# Reading an antibody interface with toxin RelG

RelG is the toxin of a bacterial toxin–antitoxin pair. The site considered here consists mainly of two helices near its N-terminus and the short turn joining them, bordered by a strand and another loop.

RelG sequence: MAYKLRFAKSAIKDLTELDPPLVRAILRYLHQHVEMSDNPRVEGKALKGKLAEYWRYRIGDYRVLCVIQDNILTVLVIKAGHRKDIYR

Starting antibody variable domains: VH: EVKLVESGGGLVQPGGSLRLACATSGFTFRNPYMSWVRQPPGKALEWLGFILNLQPGTTTEYSASVKGRFTISRDNSQSSLYLQMNTLRAEDSATYYCARLEGGGGKYREYWGQGTLVTVSA VL: DIVMTQSPSSLAVSAGEKVTMNCKSSQSLDGWDVELEFLAWYQQKPGQSPKLLIYWASFRGSGVPDRFTGSGSGTDFALTISSVQAEDLAVYYCKQFLTPETFGGGTKLEIK

Co-folded model of the target and the binder:
Amino acid sequence: MAYKLRFAKSAIKDLTELDPPLVRAILRYLHQHVEMSDNPRVEGKALKGKLAEYWRYRIGDYRVLCVIQDNILTVLVIKAGHRKDIYR
Amino acid sequence: EVKLVESGGGLVQPGGSLRLACATSGFTFRNPYMSWVRQPPGKALEWLGFILNLQPGTTTEYSASVKGRFTISRDNSQSSLYLQMNTLRAEDSATYYCARLEGGGGKYREYWGQGTLVTVSA
Amino acid sequence: DIVMTQSPSSLAVSAGEKVTMNCKSSQSLDGWDVELEFLAWYQQKPGQSPKLLIYWASFRGSGVPDRFTGSGSGTDFALTISSVQAEDLAVYYCKQFLTPETFGGGTKLEIK
């Protein structure tokens, strides 16, 4: 079953703060691993501690934080940014 | 302050080669996108390609008009961007600019060099 | 490649007038359904390098005066100058950055 990719307003704001070719690369990656895939968890990993509800993808030095909502087959992107900034 | 200076332009015969350089300084952001753009005299701007430092490596992309003839590279230790131009043709005559985007969220600023002129004369 | 068509090719107006110029893309620039338009506007004054005015169709670049407004979505975009000033004499280009980037042919603005 394919999951739907959705973006929170916070994620869209984060994307507008990145270089446009990087945004394109991130969006292509997410589309491929969520909507073109049967399993959104093949890549990435669960986070720990206060971030335990999040799934994280890695694209180069950049990170994308999502909430995977299995009950509605949705991956909701919450944050995107450089690995040094993403966990603030 | 961010500064870009192009060099290496000049007069070349058709079929010849040139290597352009873009010396850069004053960067304030990580993994910058850098591009080459040209403008023939009295004509519109034409994007040529970009280089993006995105792990696990460097990504390049080219316009169809120069793919296979031009190569973009960078030397991060010298803060320099290069354009190797091979098999030059008269229609490649233009002012060549390098450009770099910085900022985001409505604070974007794109820095351009003053350009270097390439004339391909039959 | 996405073709960018600008209109008009040139226009002349008096200082203080409102100007709107248009840019049309051969494909939608709302990539990936993220509600972002992959379009930028540039100003090139005579004898100068281009200057970024607008990114994401409507975000003004750093130091760009409020009189410059970008608008539109999908395939139809516009740049509006609310009160043209003498220093706005330039050629204006739109550029898409959804695919390998392409510029429009430009709109030349002259001040009477």

Every structure and binding outcome described here is computed, not measured. Numbering runs sequentially along each chain. Antibody residues are labelled heavy-chain or light-chain, and each design modifies the baseline, the best design so far.

## The flanks of the site

Design 1 changes heavy-chain leucine 54 to asparagine, heavy-chain tyrosine 108 to proline and light-chain valine 34 to isoleucine. On RelG, the leucine contacts Leu22, Ile59 and Tyr62, the tyrosine hydrogen-bonds to the Thr16 and Leu18 backbone, and the valine meets Phe7 and Leu27.

Per the model, binding moves neither up nor down, so the baseline stays. Both heavy-chain positions lose their contacts, while the isoleucine adds RelG's Ile12. Gains may offset losses, or these contacts may matter little.

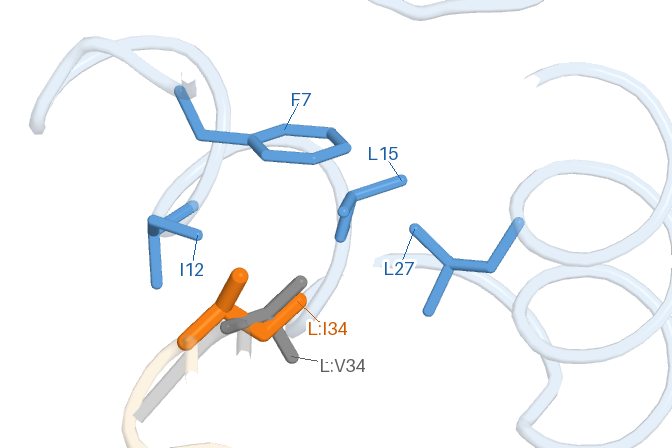
Light-chain valine 34 to isoleucine, with the old side chain gray, the new one orange, and RelG's Phe7, Ile12 and Leu27 blue. In every panel, a dashed line is a polar contact in that particular model; the discussion ignores those that don't recur across predictions.

Design 2 changes heavy-chain tyrosine 33 to glutamate, heavy-chain leucine 54 to isoleucine and light-chain phenylalanine 97 to asparagine. The tyrosine rests on RelG's Pro21, the leucine on the Leu22 patch and the phenylalanine on Pro20.

In a word, the prediction is neutral, and nothing is kept. Both proline contacts survive without the aromatic rings, although the glutamate sits near the like charge of RelG's Asp19 and the isoleucine misses Tyr62.

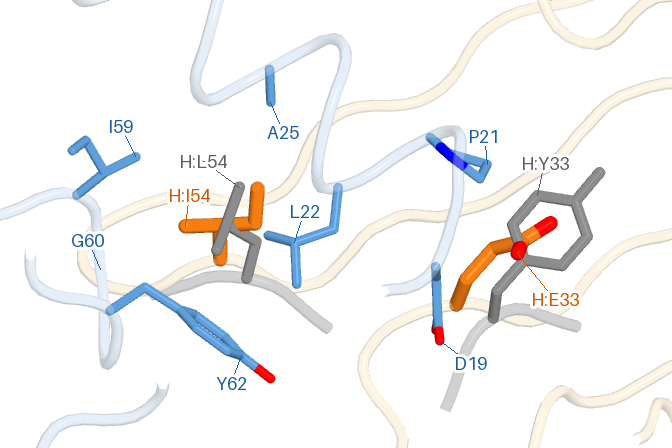
Heavy-chain leucine 54 to isoleucine and tyrosine 33 to glutamate, beside RelG's Asp19, Pro21, Leu22 and Ile59.

## The turn between the helices

Design 3 changes heavy-chain proline 32 to aspartate and heavy-chain glycine 104 to asparagine. The originals only graze RelG's Asp19 and Glu17, respectively.

Given these replacements, the antibody is expected to bind worse, and both are dropped. Neither new residue holds a contact. Another carboxylate near an acidic surface, or altered loop shape, could be responsible.

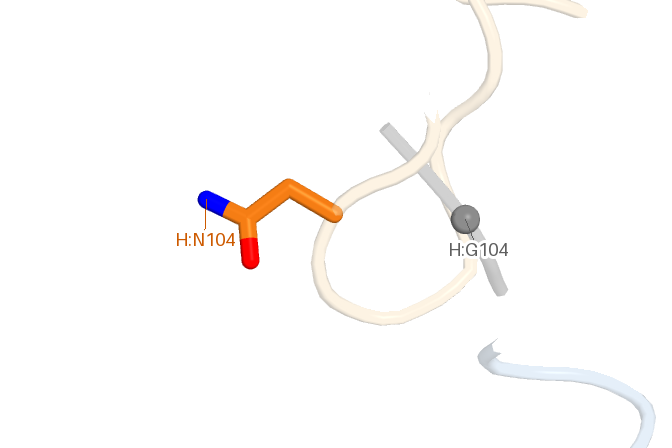
Heavy-chain glycine 104 to asparagine, with the old binder laid onto the new pose.

Design 4 changes only heavy-chain glycine 104 to arginine, at the position that grazes RelG's Glu17.

Introducing it leaves predicted affinity unchanged, and the baseline stands. The arginine finds no lasting partner, so a nearby opposite charge does not guarantee a salt bridge.

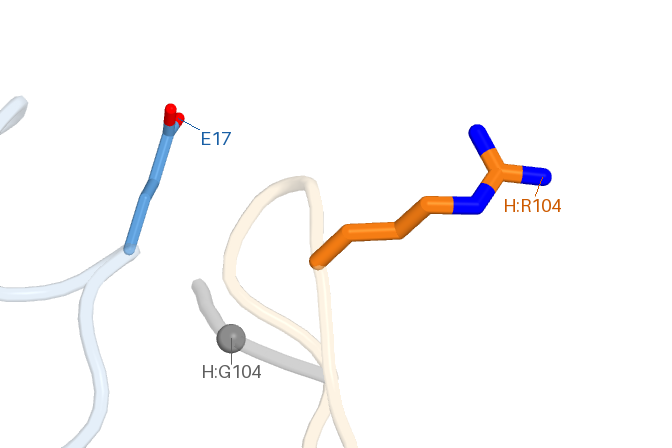
Heavy-chain glycine 104 to arginine near RelG's Glu17, with the old binder laid onto the new pose.

Design 5 changes heavy-chain leucine 101 to glycine in CDR-H3, the heavy chain's third binding loop. The leucine lies against RelG's Pro20.

This variant is predicted to bind more strongly and becomes the baseline. The glycine merely brushes RelG's Asp19, but heavy-chain Pro32 now meets RelG's Tyr62, and light-chain Trp56 hydrogen-bonds to the target's Thr16 backbone. Less bulk or more backbone freedom probably lets the surrounding loops settle.

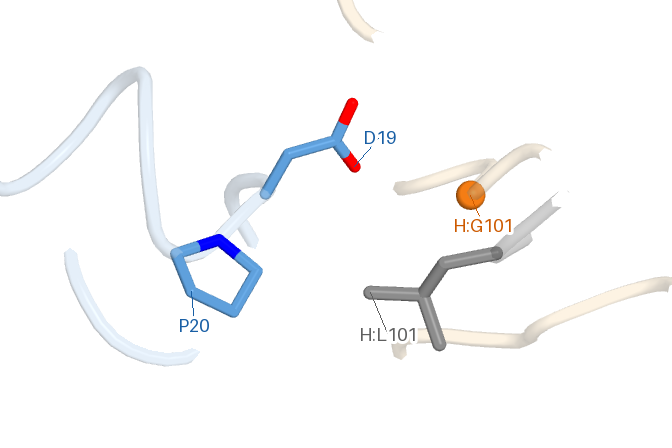
Heavy-chain leucine 101 to glycine, beside RelG's Asp19 and Pro20.

Design 6 changes heavy-chain glutamate 102 to tryptophan and light-chain phenylalanine 97 to tyrosine. The glutamate hardly reaches RelG's Asp19, while the phenylalanine contacts Pro20.

The pair seems to help predicted binding, and both are carried forward. The tryptophan covers RelG's Pro20, hydrogen-bonds to the Leu18 backbone and uses its own backbone to bond with Asp19. The tyrosine retains Pro20 and makes a backbone hydrogen bond to RelG's Arg24. Exchanging a negative charge for a broad ring with a hydrogen-bond donor plausibly suits this acidic, proline-rich turn, though neither replacement is tested alone.

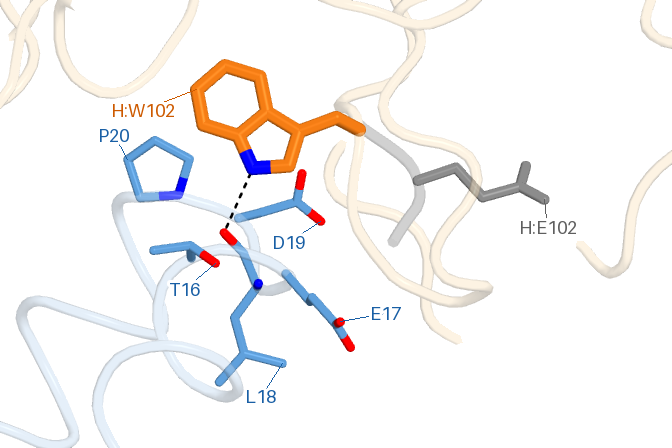
Heavy-chain glutamate 102 to tryptophan, beside RelG's Thr16 through Pro20.

Design 7 changes heavy-chain glycine 104 to leucine and light-chain phenylalanine 59 to tryptophan. The glycine skims RelG's Glu17, and the phenylalanine rests on Thr16.

Modelled binding moves downward, so the baseline holds. The leucine makes no stable contact, and the larger ring still meets just RelG's Thr16. The contacts do not explain the decline.

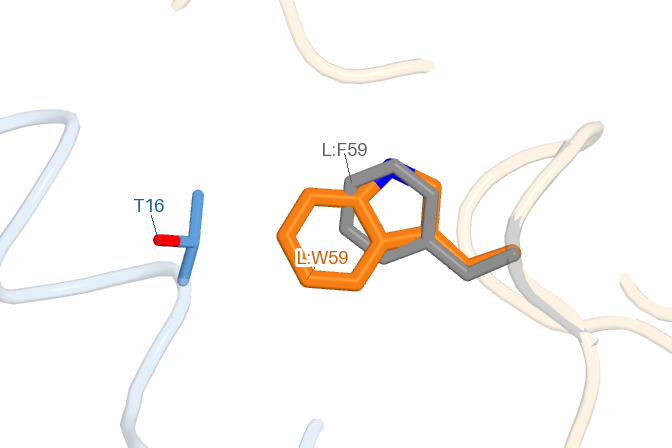
Light-chain phenylalanine 59 to tryptophan at RelG's Thr16, with the old binder laid onto the new pose.

Design 8 changes heavy-chain leucine 54 to isoleucine and heavy-chain tryptophan 102 to tyrosine. The leucine touches RelG's Leu22 and Ile59, and the tryptophan engages Leu18, Asp19 and Pro20.

The one-word prediction is worse, and neither is retained. The isoleucine adds RelG's Tyr62, while the tyrosine keeps the backbone bond to Asp19 but loses Leu18 and Pro20. Because the same isoleucine appears in neutral design 2, losing the tryptophan is the likelier cause.

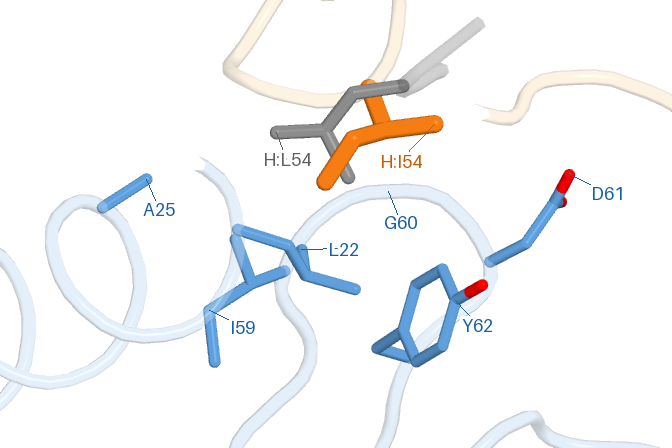
Heavy-chain leucine 54 to isoleucine, beside RelG's Leu22, Ile59 and Tyr62.

## The proline pair and adjoining helix faces

Design 9 changes heavy-chain glycine 103 to leucine, light-chain tryptophan 56 to phenylalanine and light-chain tyrosine 97 to lysine. The originals hydrogen-bond with RelG's Asp19, Thr16 and Arg24, respectively, and the tyrosine also covers Pro20.

With these replacements, the antibody is expected to bind far worse, and all are discarded. Those hydrogen bonds vanish, as do the bonds from heavy-chain Trp102 to the turn. The leucine now presses on RelG's Glu17 and Leu18, perhaps displacing its own loop. Phenylalanine lacks tryptophan's donor, and lysine brings positive charge near RelG's Arg24, so any of the three could contribute.

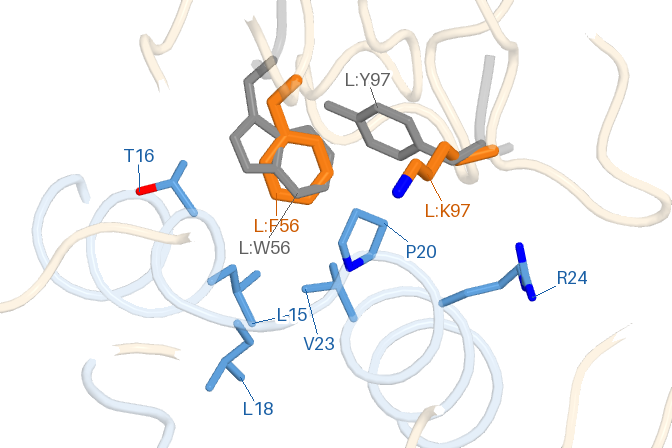
Light-chain tryptophan 56 to phenylalanine and tyrosine 97 to lysine, beside RelG's Thr16, Pro20, Val23 and Arg24.

Design 10 changes heavy-chain tyrosine 33 to glutamate, heavy-chain leucine 52 to isoleucine and light-chain glutamate 101 to tyrosine. The old tyrosine contacts RelG's Asp19 and Pro21, the leucine contacts Pro21 and Leu22, and the old glutamate has no regular partner.

Introducing the trio increases predicted affinity, making a new baseline. Heavy-chain Glu33 gains a backbone hydrogen bond to RelG's Asp19 despite their like charges, and the isoleucine preserves the leucine's contacts. Light-chain Tyr101 only brushes the target, but light-chain Phe38 now rests against RelG's Arg24. A subtle change in fit seems plausible, with no single replacement earning the credit.

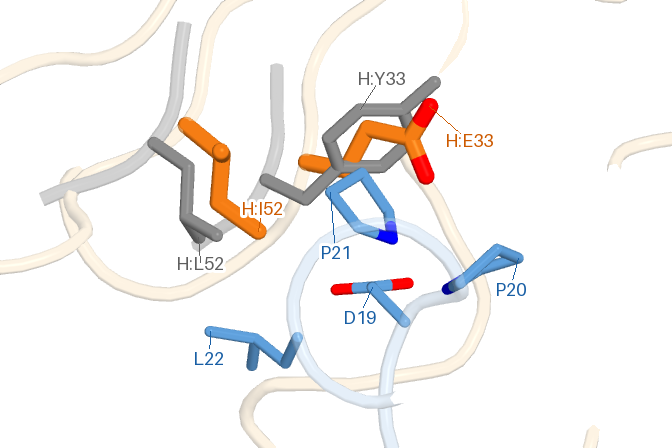
Heavy-chain tyrosine 33 to glutamate and leucine 52 to isoleucine, beside RelG's Asp19 through Leu22.

## The rim of the interface

Design 11 again changes heavy-chain glycine 104 to arginine. In this baseline, the glycine lightly touches RelG's Asp19.

The variant is expected to bind on par with the baseline and is set aside. The arginine now forms a salt bridge with RelG's Asp85, contacts His82 and bonds backbone to backbone with Glu17. However, heavy-chain Trp102 loses a bond to the target's Thr16 backbone, acquired in design 10. That loss, or the cost of immobilizing a flexible side chain, may cancel the gains.

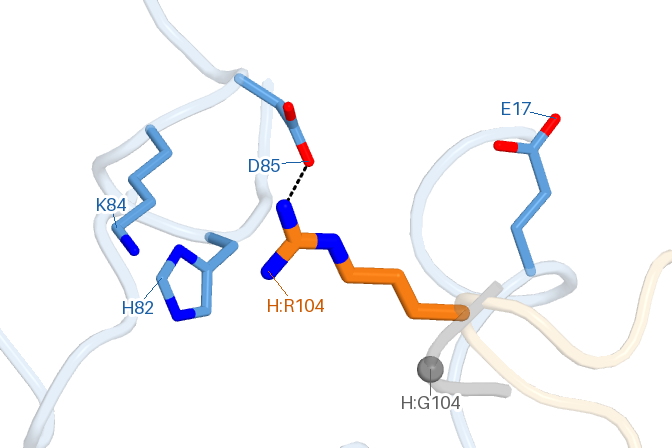
Heavy-chain glycine 104 to arginine, beside RelG's Glu17, His82 and Asp85.

Design 12 changes heavy-chain tyrosine 108 to valine. The tyrosine lies against RelG's Glu17 and hydrogen-bonds to it.

This seems not to matter for computed binding, and the tyrosine stays. The valine holds no contact, while light-chain Tyr55 picks up RelG's Thr16. The bond to Glu17 appears dispensable.

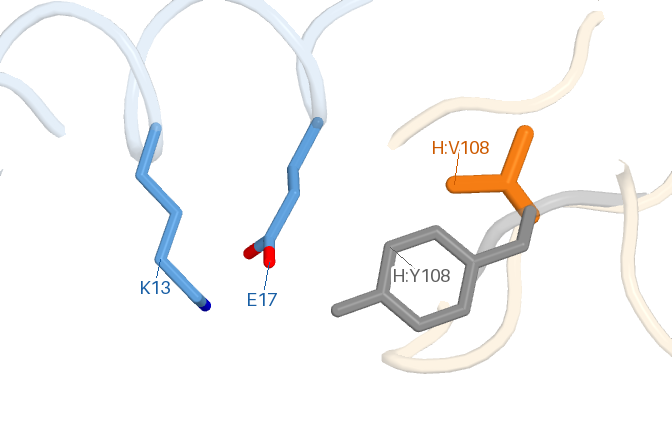
Heavy-chain tyrosine 108 to valine, beside RelG's Lys13 and Glu17.

Design 13 changes light-chain aspartate 33 to serine, at a position without sustained target contact.

In the model, binding neither rises nor falls, and the baseline remains. The serine is equally unengaged, which probably explains why removing the charge has no evident effect.

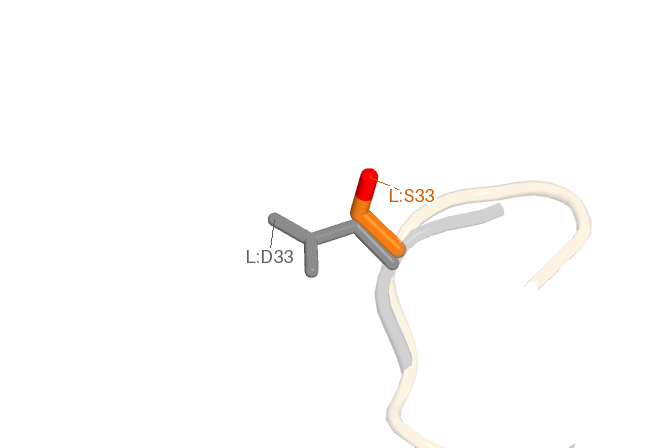
Light-chain aspartate 33 to serine, with no RelG residue close enough to draw.

Design 14 changes heavy-chain asparagine 53 to threonine. The asparagine just reaches RelG's Leu22.

Summed up in a word, the predicted effect is neutral, so the asparagine stays. The threonine has no stable partner, and a new contact between heavy-chain Gln55 and RelG's Asp61 apparently adds little.

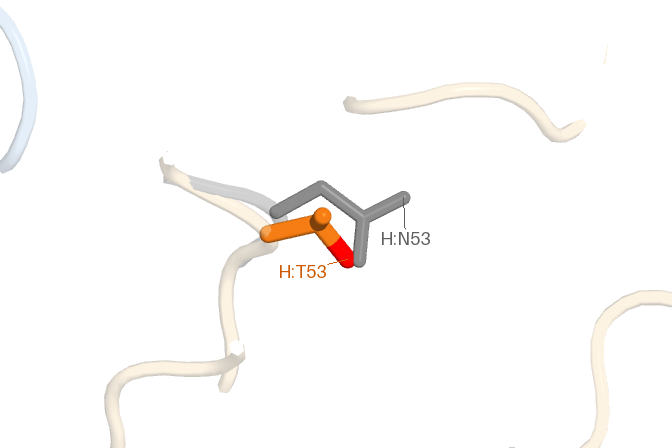
Heavy-chain asparagine 53 to threonine, with no RelG residue close enough to draw.

Design 15 changes light-chain valine 34 to leucine. The valine currently contacts RelG's Phe7.

Given this replacement, the antibody is predicted to bind no differently, and the valine remains. The leucine also reaches RelG's Ile12 and Leu27, but light-chain Trp32 loses the target's His31 and heavy-chain Trp102 loses its bond to Thr16. The extra bulk seems to redistribute contacts without improving the fit.

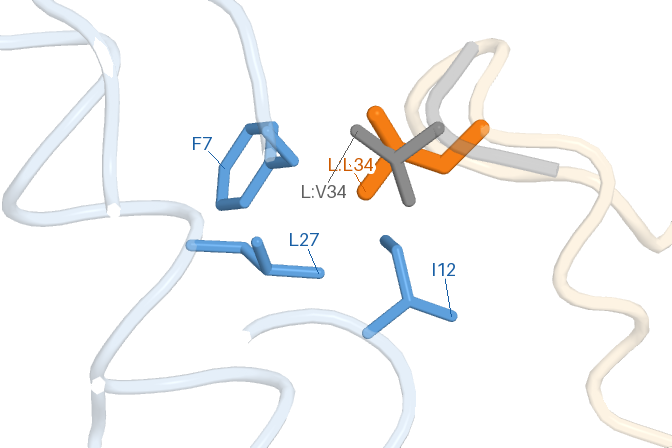
Light-chain valine 34 to leucine, beside RelG's Phe7, Ile12 and Leu27.

## The whole interface

Design 10 is the best overall, with a confidently modelled interface and far better predicted binding than the start. Its heavy chain carries tyrosine 33 to glutamate, leucine 52 to isoleucine, leucine 101 to glycine and glutamate 102 to tryptophan. Its light chain carries phenylalanine 97 to tyrosine and glutamate 101 to tyrosine.

Its sequence: VH: EVKLVESGGGLVQPGGSLRLACATSGFTFRNPEMSWVRQPPGKALEWLGFIINLQPGTTTEYSASVKGRFTISRDNSQSSLYLQMNTLRAEDSATYYCARGWGGGGKYREYWGQGTLVTVSA VL: DIVMTQSPSSLAVSAGEKVTMNCKSSQSLDGWDVELEFLAWYQQKPGQSPKLLIYWASFRGSGVPDRFTGSGSGTDFALTISSVQAEDLAVYYCKQYLTPYTFGGGTKLEIK

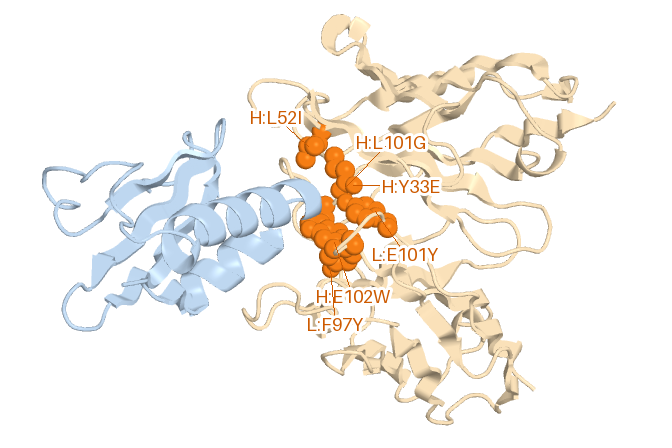
The whole final complex, with RelG pale blue, the antibody pale orange and side chains that differ from the start as orange spheres.

The predictions favor a close fit around RelG's Thr16 through Arg24. In the heavy chain, that means glycine at 101, tryptophan at 102 to combine proline packing with hydrogen bonding, and probably glycine at 103. Hydrophobic heavy-chain Phe50 and Ile52 cover RelG's Pro21, while acidic heavy-chain Glu61 pairs with the target's Arg24.

In the light chain, the favored design places Trp56 against RelG's Thr16 and Val23, an aromatic ring at 97 against its Pro20, and the backbone of 98 and 99 against its Arg24.

The predictions disfavor combinations that remove either tryptophan, crowd heavy-chain position 103, or put lysine at light-chain 97 or aspartate at heavy-chain 32, although individual blame remains uncertain. Extra rim contacts bring no predicted gain, so the models favor preserving the packing and backbone hydrogen bonds at the central turn.